# Shaping a nanobody against a Chlamydia anti-sigma factor antagonist

The nanobody covers a mostly helical surface on its target, an anti-sigma factor antagonist from Chlamydia. One helix presents leucines and small side chains alongside a positively charged arginine and lysine, and a largely nonpolar stretch lies next to it.

Target sequence: MEWIAREYKNIFIVSLKGDMDAVTVPALEEFLTKSIAKGRVNVLLNMEKVFYMSSAGLRTLLSLAKLTQNHNGKLCICCLRDEVADIIRIAGLDKVITIRKAEQESFSDF

Starting nanobody sequence: EVQLVESGGGVVQPGRSLRLSCAASGFNFGMYDLHWVRQAPGKGLEWIGNILLLTITEYNPSLKSLVTISRDDSTNTLYLQMNSLRAEDTAIYYCARSDDILGGGEDPLDAIDSWGKGTLVTVSS

The predicted pose of the binder on its target:
């Protein structure tokens, strides 16, 4: 799991690459937790290059969404590939996290 | 305020099935881990299992074949389905909530931050 982080206005945009599973998510969660604690509370995850999502990945996304909410911020996701979008929909994560097709469509959610 | 209210307990014969319900209010139901825990007479708390989102479940290995946990987020209701009940399943059954996601090897009971009052299930012939 690799990522590139950048800021746009009040939004911390993190472009993810690789699989989200029990082996790969701990480093990402640590990075985002520290970033949120430093005040980057509006997080947009671009998942265009995420090809696999396990239950550990789903738990991590929900935990980070709760963390941003506890800091009066928000976590949104964009650019899901079809396979990952299906996993998210079946699990019901789309009912609790805002998901958009593209980064630009997500900016008004913050 | 967080409220968890169990129902569906009662007297049931061995070998039968029973479904318990837990009505939840006062929090964003879809964002939390929800648990079932039981306490048999004269014994400590025994974790049964949990559910996160619609599909992510974990069970106590000793109970895994007997129980199913599900949830309905449109009604904020947690369910425990119990099958092939035995006299040793007699207990007070609690609905519970946690904010934490636990890795393997940690006691799930330590993560619980809110409890229902429980519903009594008696398995007796």
């Amino acid at each position: 799991m690799e990522w590139i982080a950048r800021e746009y206005k009040n939004i911390f945009i993190v472009s993810l690459k690789g699989d989200m599973d029990a082996v790969t998510v701990p480093a990402l969660e640590e990075f985002l937790t520290k970033s949120i604690a430093k005040g980057r509370v509006n997080v947009l995850l671009n998942m265009e290059k995420v090809f696999y999502m396990s239950s550990a990945g789903l738990r991590t996304l929900l935990s980070l969404a709760k963390l941003t909410q506890n800091h009066n911020g928000k976590l949104c996701i964009c650019c899901l590939r079809d396979e990952v979008a299906d996993i998210i929909r079946i699990a019901g994560l789309d009912k609790v996290i805002t998901i958009r097709k593209a980064e630009q469509e997500s900016f008004s959610d913050f | 305020e967080v409220q968890l209210v169990e129902s569906g307990g009662g007297v049931v014969q061995p070998g039968r099935s029973l479904r318990l319900s837990c009505a939840a209010s006062g929090f964003n139901f879809g964002m939390y881990d929800l648990h079932w825990v039981r306490q048999a007479p004269g014994k400590g708390l025994e974790w049964i299992g949990n559910i996160l989102l619609l599909t992510i479940t974990e069970y106590n290995p000793s109970l895994k074949s007997l129980v199913t946990i599900s949830r309905d987020d449109s009604t904020n209701t947690l369910y425990l389905q119990m099958n092939s009940l035995r006299a040793e399943d007699t207990a007070i059954y609690y609905c519970a909530r946690s904010d934490d996601i636990l890795g393997g090897g940690e006691d799930p009971l330590d993560a619980i931050d809110s409890w229902g009052k429980g519903t009594l299930v008696t398995v007796s012939s």

All structures and outcomes here are computed predictions, untested in the laboratory. Residues are numbered sequentially along each chain, not by an antibody scheme. Each design makes one or two swaps in the baseline, the best nanobody so far, whose binding loops are CDR1, CDR2 and CDR3.

## Design 1: M31F and D100I

How do M31F and D100I change binding to the target?

Result: They greatly boost predicted binding, and both enter the baseline. In CDR1, F31 keeps methionine's contacts with target L62, A65, K66 and V96 and also reaches Q69. In CDR3, D100 has no stable partner, whereas I100 rests against target R59, L62 and S63. Neighbouring contacts shift, with binder L102 meeting target R59 and binder I101 trading its packing there for a backbone hydrogen bond. Better nonpolar coverage of the helix probably helps, though neither swap can be credited alone.

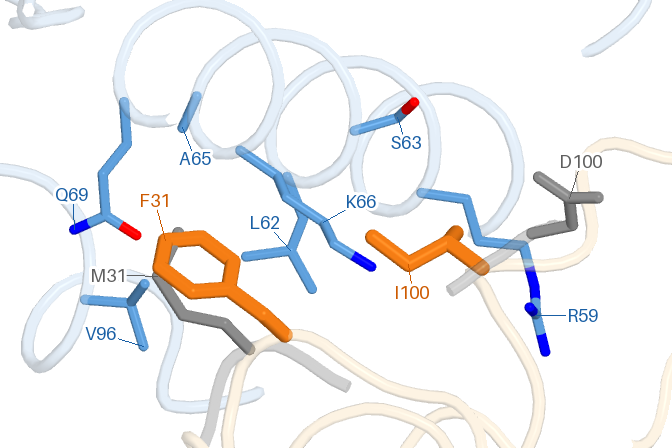
M31F and D100I beside target R59, L62, K66 and Q69, with old side chains gray, new ones orange and target residues blue. Each close-up shows one of several predicted models, with close polar atoms joined by dashes; the discussion ignores those that don't recur across predictions.

## Design 2: F31D and Y32D

Would F31D with Y32D be a step backward?

Result: Yes, predicted binding worsens sharply. In the baseline, F31 spans the target from L62 to V96, and binder Y32 leans on target K66. With aspartates replacing both rings, the nanobody cannot be placed reliably. Negative charge near a lysine seems a poor substitute for aromatic packing.

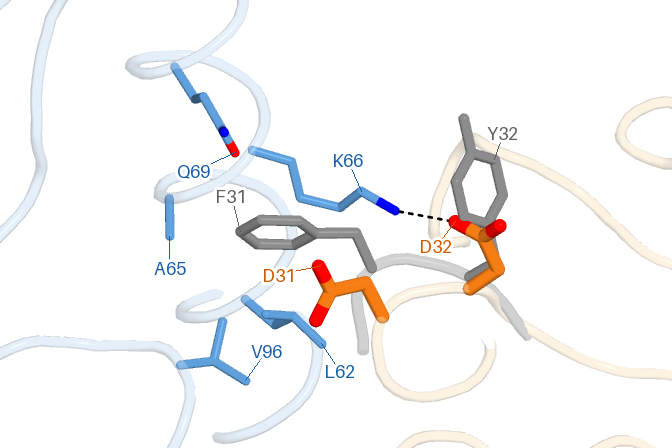
F31D and Y32D with target L62, A65, K66, Q69 and V96.

## Design 3: I101H

Briefly, what does I101H do to binding?

Result: It impairs modelled binding. Either residue makes the backbone hydrogen bond to target R59, and binder I56 even gains a contact with target S55. The contacts do not explain the loss.

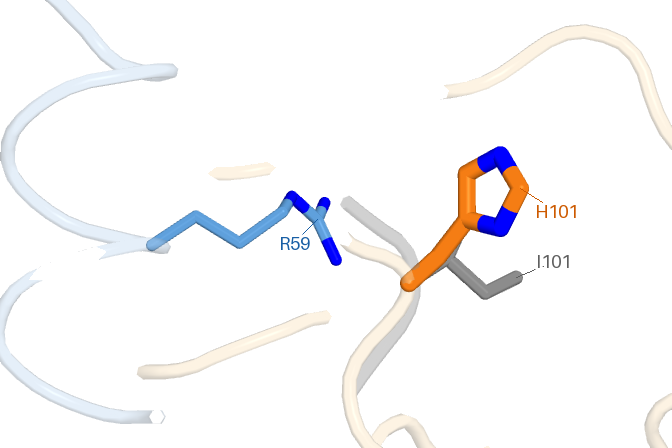
I101H beside target R59.

## Design 4: L52Q and T55S

Could you tell me whether L52Q with T55S loses or gains affinity relative to the baseline?

Result: It loses a great deal of predicted affinity. In the baseline's CDR2, L52 lies against target R59 and L62, and T55 against target I90 and A91. The variant has no dependable binding position. Glutamine adds polarity and serine lacks threonine's methyl group, so either could weaken nonpolar packing.

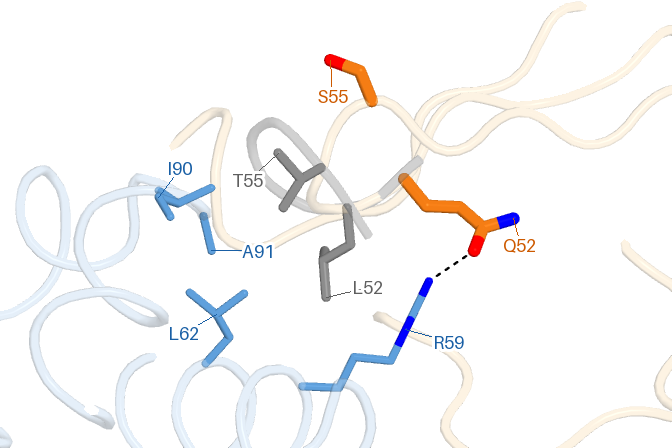
L52Q and T55S with target R59, L62, I90 and A91.

## Design 5: Y32V and L54H

Is Y32V with L54H an upgrade over the baseline?

Result: No, it is predicted to be a large downgrade. V32 only grazes target K66, where tyrosine sits snugly. L54 touches target A91 and G92 and forms a backbone-to-backbone hydrogen bond with A91, but H54 holds no lasting contact. Binder L53 and T55 also let go of target A91. Loosening of CDR2 may outweigh the contacts that CDR3 gains, although either swap could contribute.

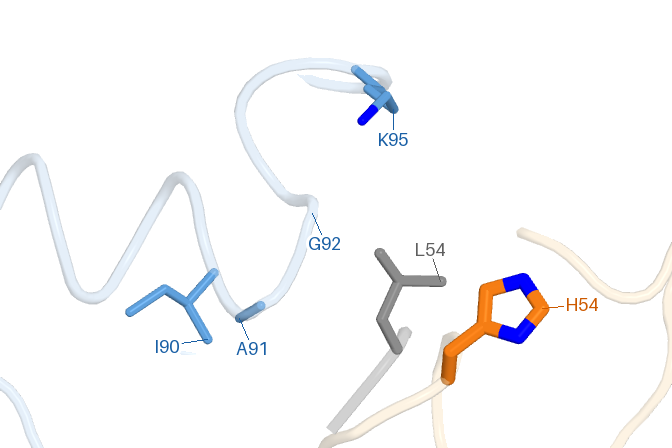
L54H near target I90, A91, G92 and K95.

## Design 6: F31I

How does F31I change binding?

Result: It erodes computed binding. I31 retains the packing and backbone hydrogen bond with target K66 but gives up target L62, A65, Q69 and V96. Being nonpolar is apparently not enough here, as the short, branched isoleucine lacks the reach of phenylalanine or methionine.

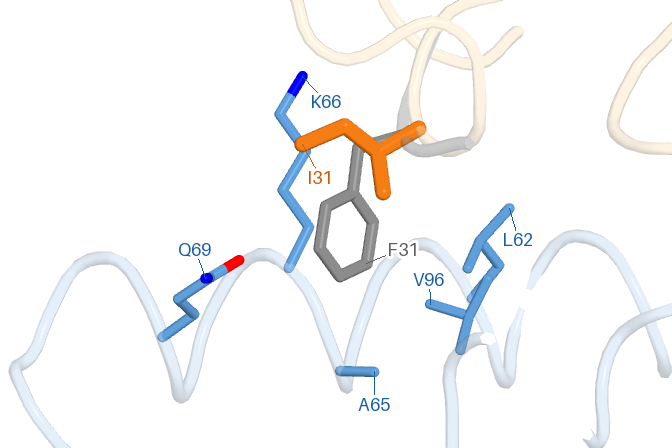
F31I with target L62, A65, K66, Q69 and V96.

## Design 7: T55L

Would T55L set this binder back?

Result: Yes, binding is expected to worsen. Threonine touches target I90 and A91, while leucine keeps only I90, and binder L53 loses target A91 too. The larger side chain may prevent CDR2 from settling closely.

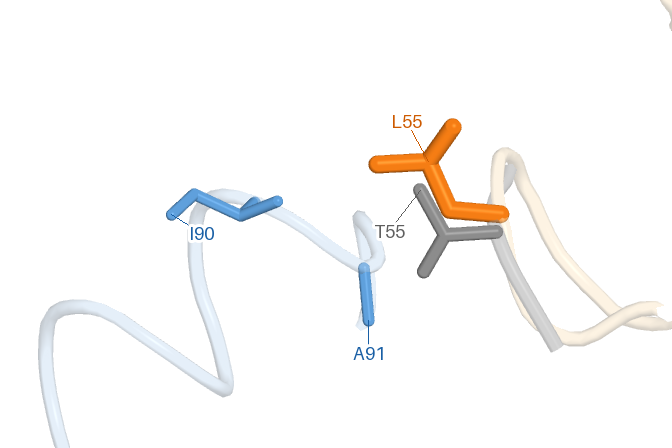
T55L beside target I90 and A91.

## Design 8: I100E

In short, how does I100E affect binding?

Result: It impairs predicted binding. Isoleucine covers target R59, L62 and S63, but glutamate finds no steady partner despite the nearby arginine. Binder I101 picks up some of that packing, yet it and binder F31 lose their backbone hydrogen bonds to the target. Since the original aspartate also stays unengaged, this spot seems to prefer a nonpolar side chain to an acid.

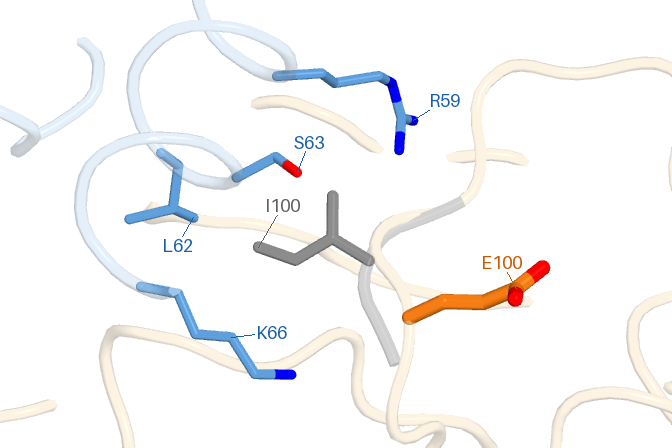
I100E with target R59, L62, S63 and K66.

## Design 9: G30I

Is G30I an upgrade for binding?

Result: Yes, it is a predicted upgrade, and I30 joins the baseline. Glycine, which has no side chain, merely brushes target L62, while isoleucine settles against target V96. Extending CDR1's nonpolar contact plausibly outweighs the packing lost between binder Y32 and target K66, and between binder L54 and target G92.

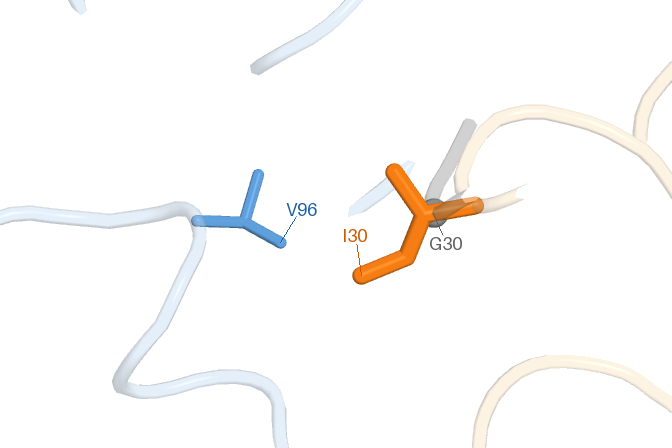
G30I beside target V96.

## Design 10: I101V and L102I

How do I101V and L102I together change binding?

Result: They severely erode modelled binding. V101 preserves the backbone hydrogen bond to target R59. I102 keeps leucine's contacts with target E29 and S63 but loses R59. Side-chain shape may matter around that arginine, though the effects of these mild-looking swaps cannot be separated.

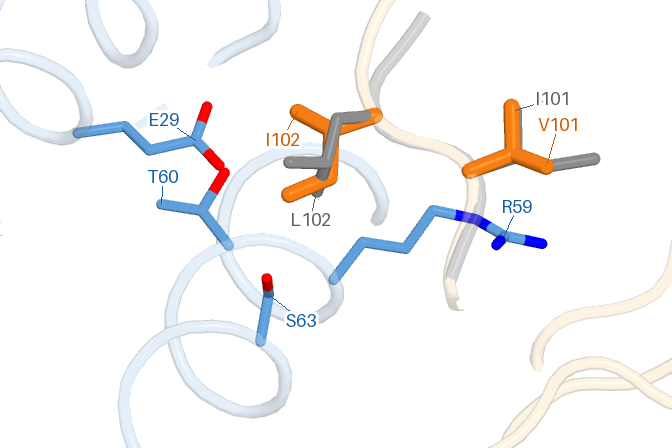
I101V and L102I with target E29, R59, T60 and S63.

## Design 11: D33Y and L52D

Would D33Y with L52D be a step backward?

Result: Yes, a long step backward in predicted binding. In the baseline, D33 forms a salt bridge with target R59, while L52 presses on that arginine and target L62. No trustworthy arrangement emerges for the variant. Tyrosine removes the original charge partner and aspartate puts charge into a packing site, so both are plausible causes.

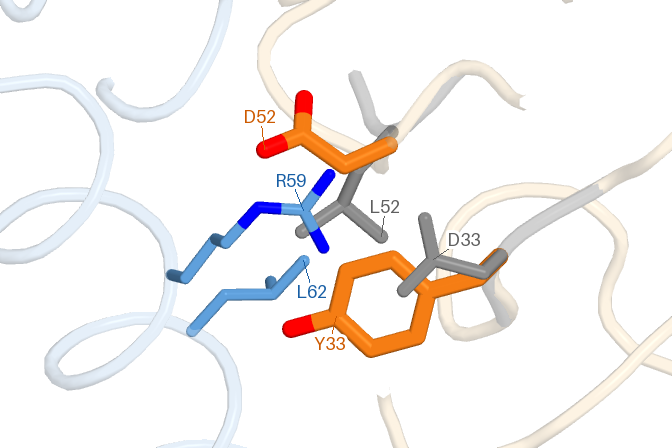
D33Y and L52D, with the variant overlaid on the baseline's pose, near target R59 and L62.

## Design 12: E106S and A111L

Could you say whether E106S with A111L loses or gains affinity?

Result: It gains predicted affinity, and both swaps pass into the baseline. Neither CDR3 position consistently touches the target before or after, so the contacts offer no explanation. An indirect effect on loop shape or charge is possible.

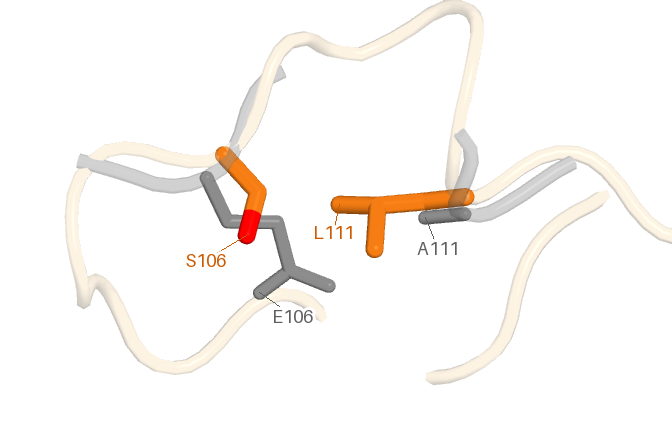
E106S and A111L, with no target residue close enough to draw.

## Design 13: T55F and I101Y

Briefly, what do T55F and I101Y do to binding?

Result: They greatly impair computed binding. F55 keeps threonine's contacts with target I90 and A91 and adds L58, while Y101 retains the backbone hydrogen bond to target R59. These contacts do not account for the drop, and they show that touching more of the target need not improve a design.

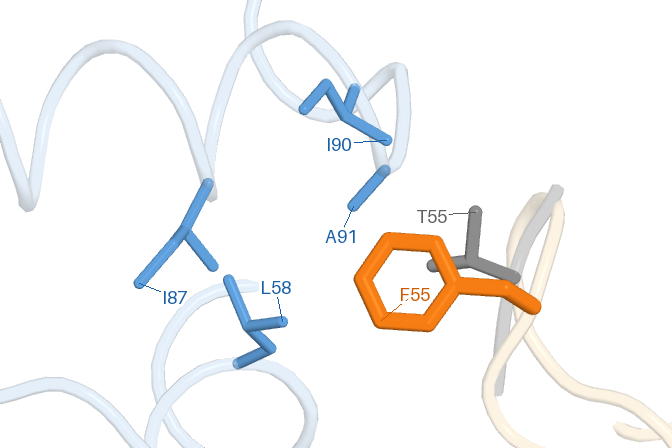
T55F with target L58, I87, I90 and A91.

## Design 14: L54K and L102D

Does L54K with L102D lose or gain affinity relative to the baseline?

Result: It is predicted to lose affinity. K54 maintains leucine's packing and backbone hydrogen bond with target A91. L102 lies against target R59 and S63, but D102 scarcely reaches R59, and binder D33 loses its salt bridge to that arginine. Disturbance there is a plausible cause, although the lysine may share the blame.

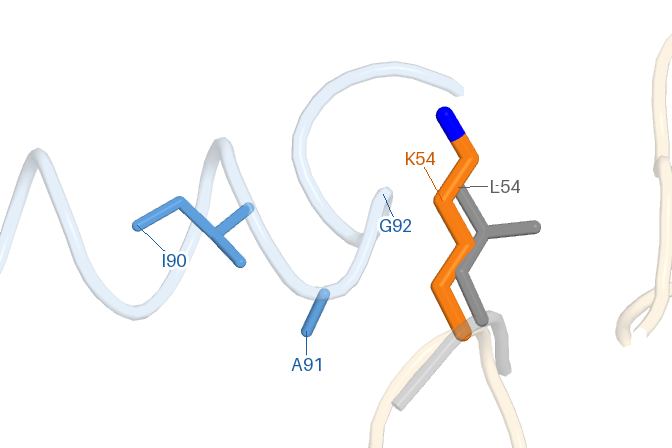
L54K beside target I90, A91 and G92.

## Design 15: Y32D and I101S

Is Y32D with I101S an upgrade over the baseline?

Result: No, it is a steep downgrade in modelled binding. D32 turns tyrosine's glancing contact with target K66 into a salt bridge. However, S101 loses isoleucine's backbone hydrogen bond to target R59 and only skims target S63. Binder F31 also loses its hydrogen bond to target K66, and binder I56 parts from target S55 and R59. The new charge pair apparently cannot offset this wider loosening.

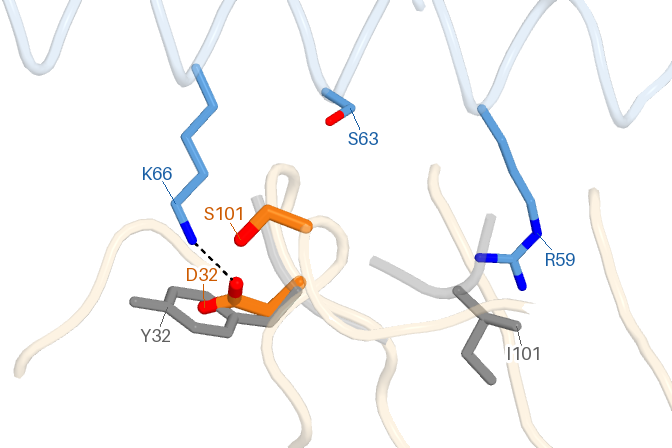
Y32D and I101S with target R59, S63 and K66.

## Design 16: N28W and Y32E

How do N28W and Y32E change binding to the target?

Result: They sharply erode predicted binding. In CDR1, N28 hardly meets target Q69, whereas W28 lies against both Q69 and V96. E32 replaces tyrosine's faint touch on target K66 with a salt bridge. These gains leave the loss unexplained. Every design that replaces binder Y32 fares much worse, hinting that its ring supports the loop, but each also carries another swap.

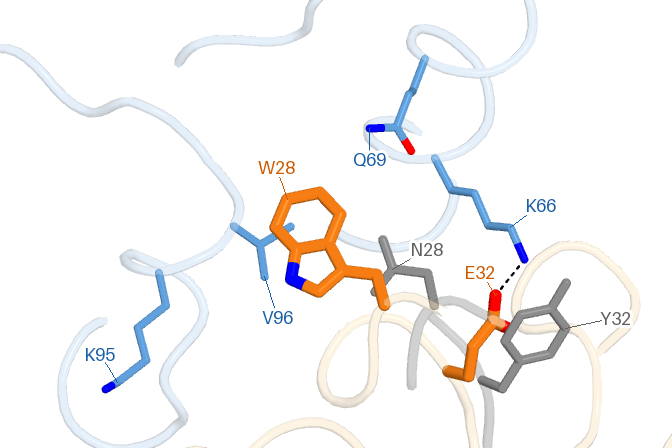
N28W and Y32E with target K66, Q69, K95 and V96.

## The swaps carried forward

Design 12 is the best overall, combining G30I, M31F, D100I, E106S and A111L. Its predicted binding is far better than the starting nanobody's, and its interface is modelled with confidence.

Final nanobody sequence: EVQLVESGGGVVQPGRSLRLSCAASGFNFIFYDLHWVRQAPGKGLEWIGNILLLTITEYNPSLKSLVTISRDDSTNTLYLQMNSLRAEDTAIYYCARSDIILGGGSDPLDLIDSWGKGTLVTVSS

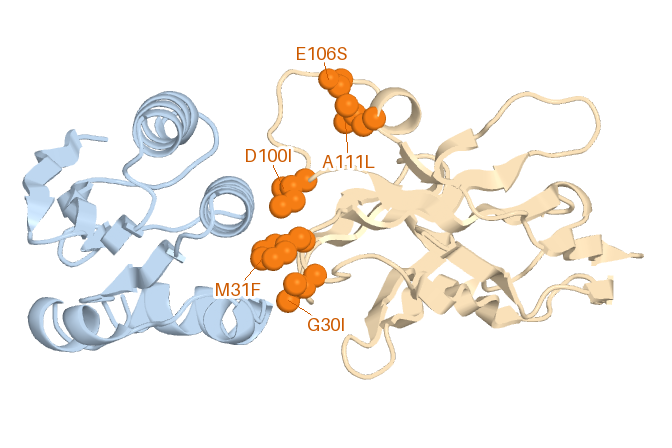
The whole final complex, with the target pale blue, the nanobody pale orange and side chains that differ from the start as orange spheres.

## What does this target want from a binder?

The predictions favor well-fitted nonpolar side chains. In CDR1, that means isoleucine at 30 against target V96 and phenylalanine at 31 across target L62, A65, K66, Q69 and V96. In CDR3, binder I100 and L102 cover target R59 and S63, while binder I101 supplies a backbone hydrogen bond. The favored design pairs binder D33 with target R59 and binder D99 with target K66 in salt bridges.

In CDR2, the predictions favor leucines at 52 to 54, a compact threonine at 55 and isoleucine at 56. Together these cover the target around L58, L62, I90 and A91, with binder L54 bonded to the backbone of target A91. Binder S106 and L111 are favored as a pair, for reasons the contacts do not reveal.

The predictions argue against putting acids in place of packing residues, shortening binder F31, enlarging binder T55 or replacing binder I101. They also caution against replacing binder Y32, though that evidence comes only from paired swaps. An added salt bridge or ring contact does not by itself ensure better predicted binding.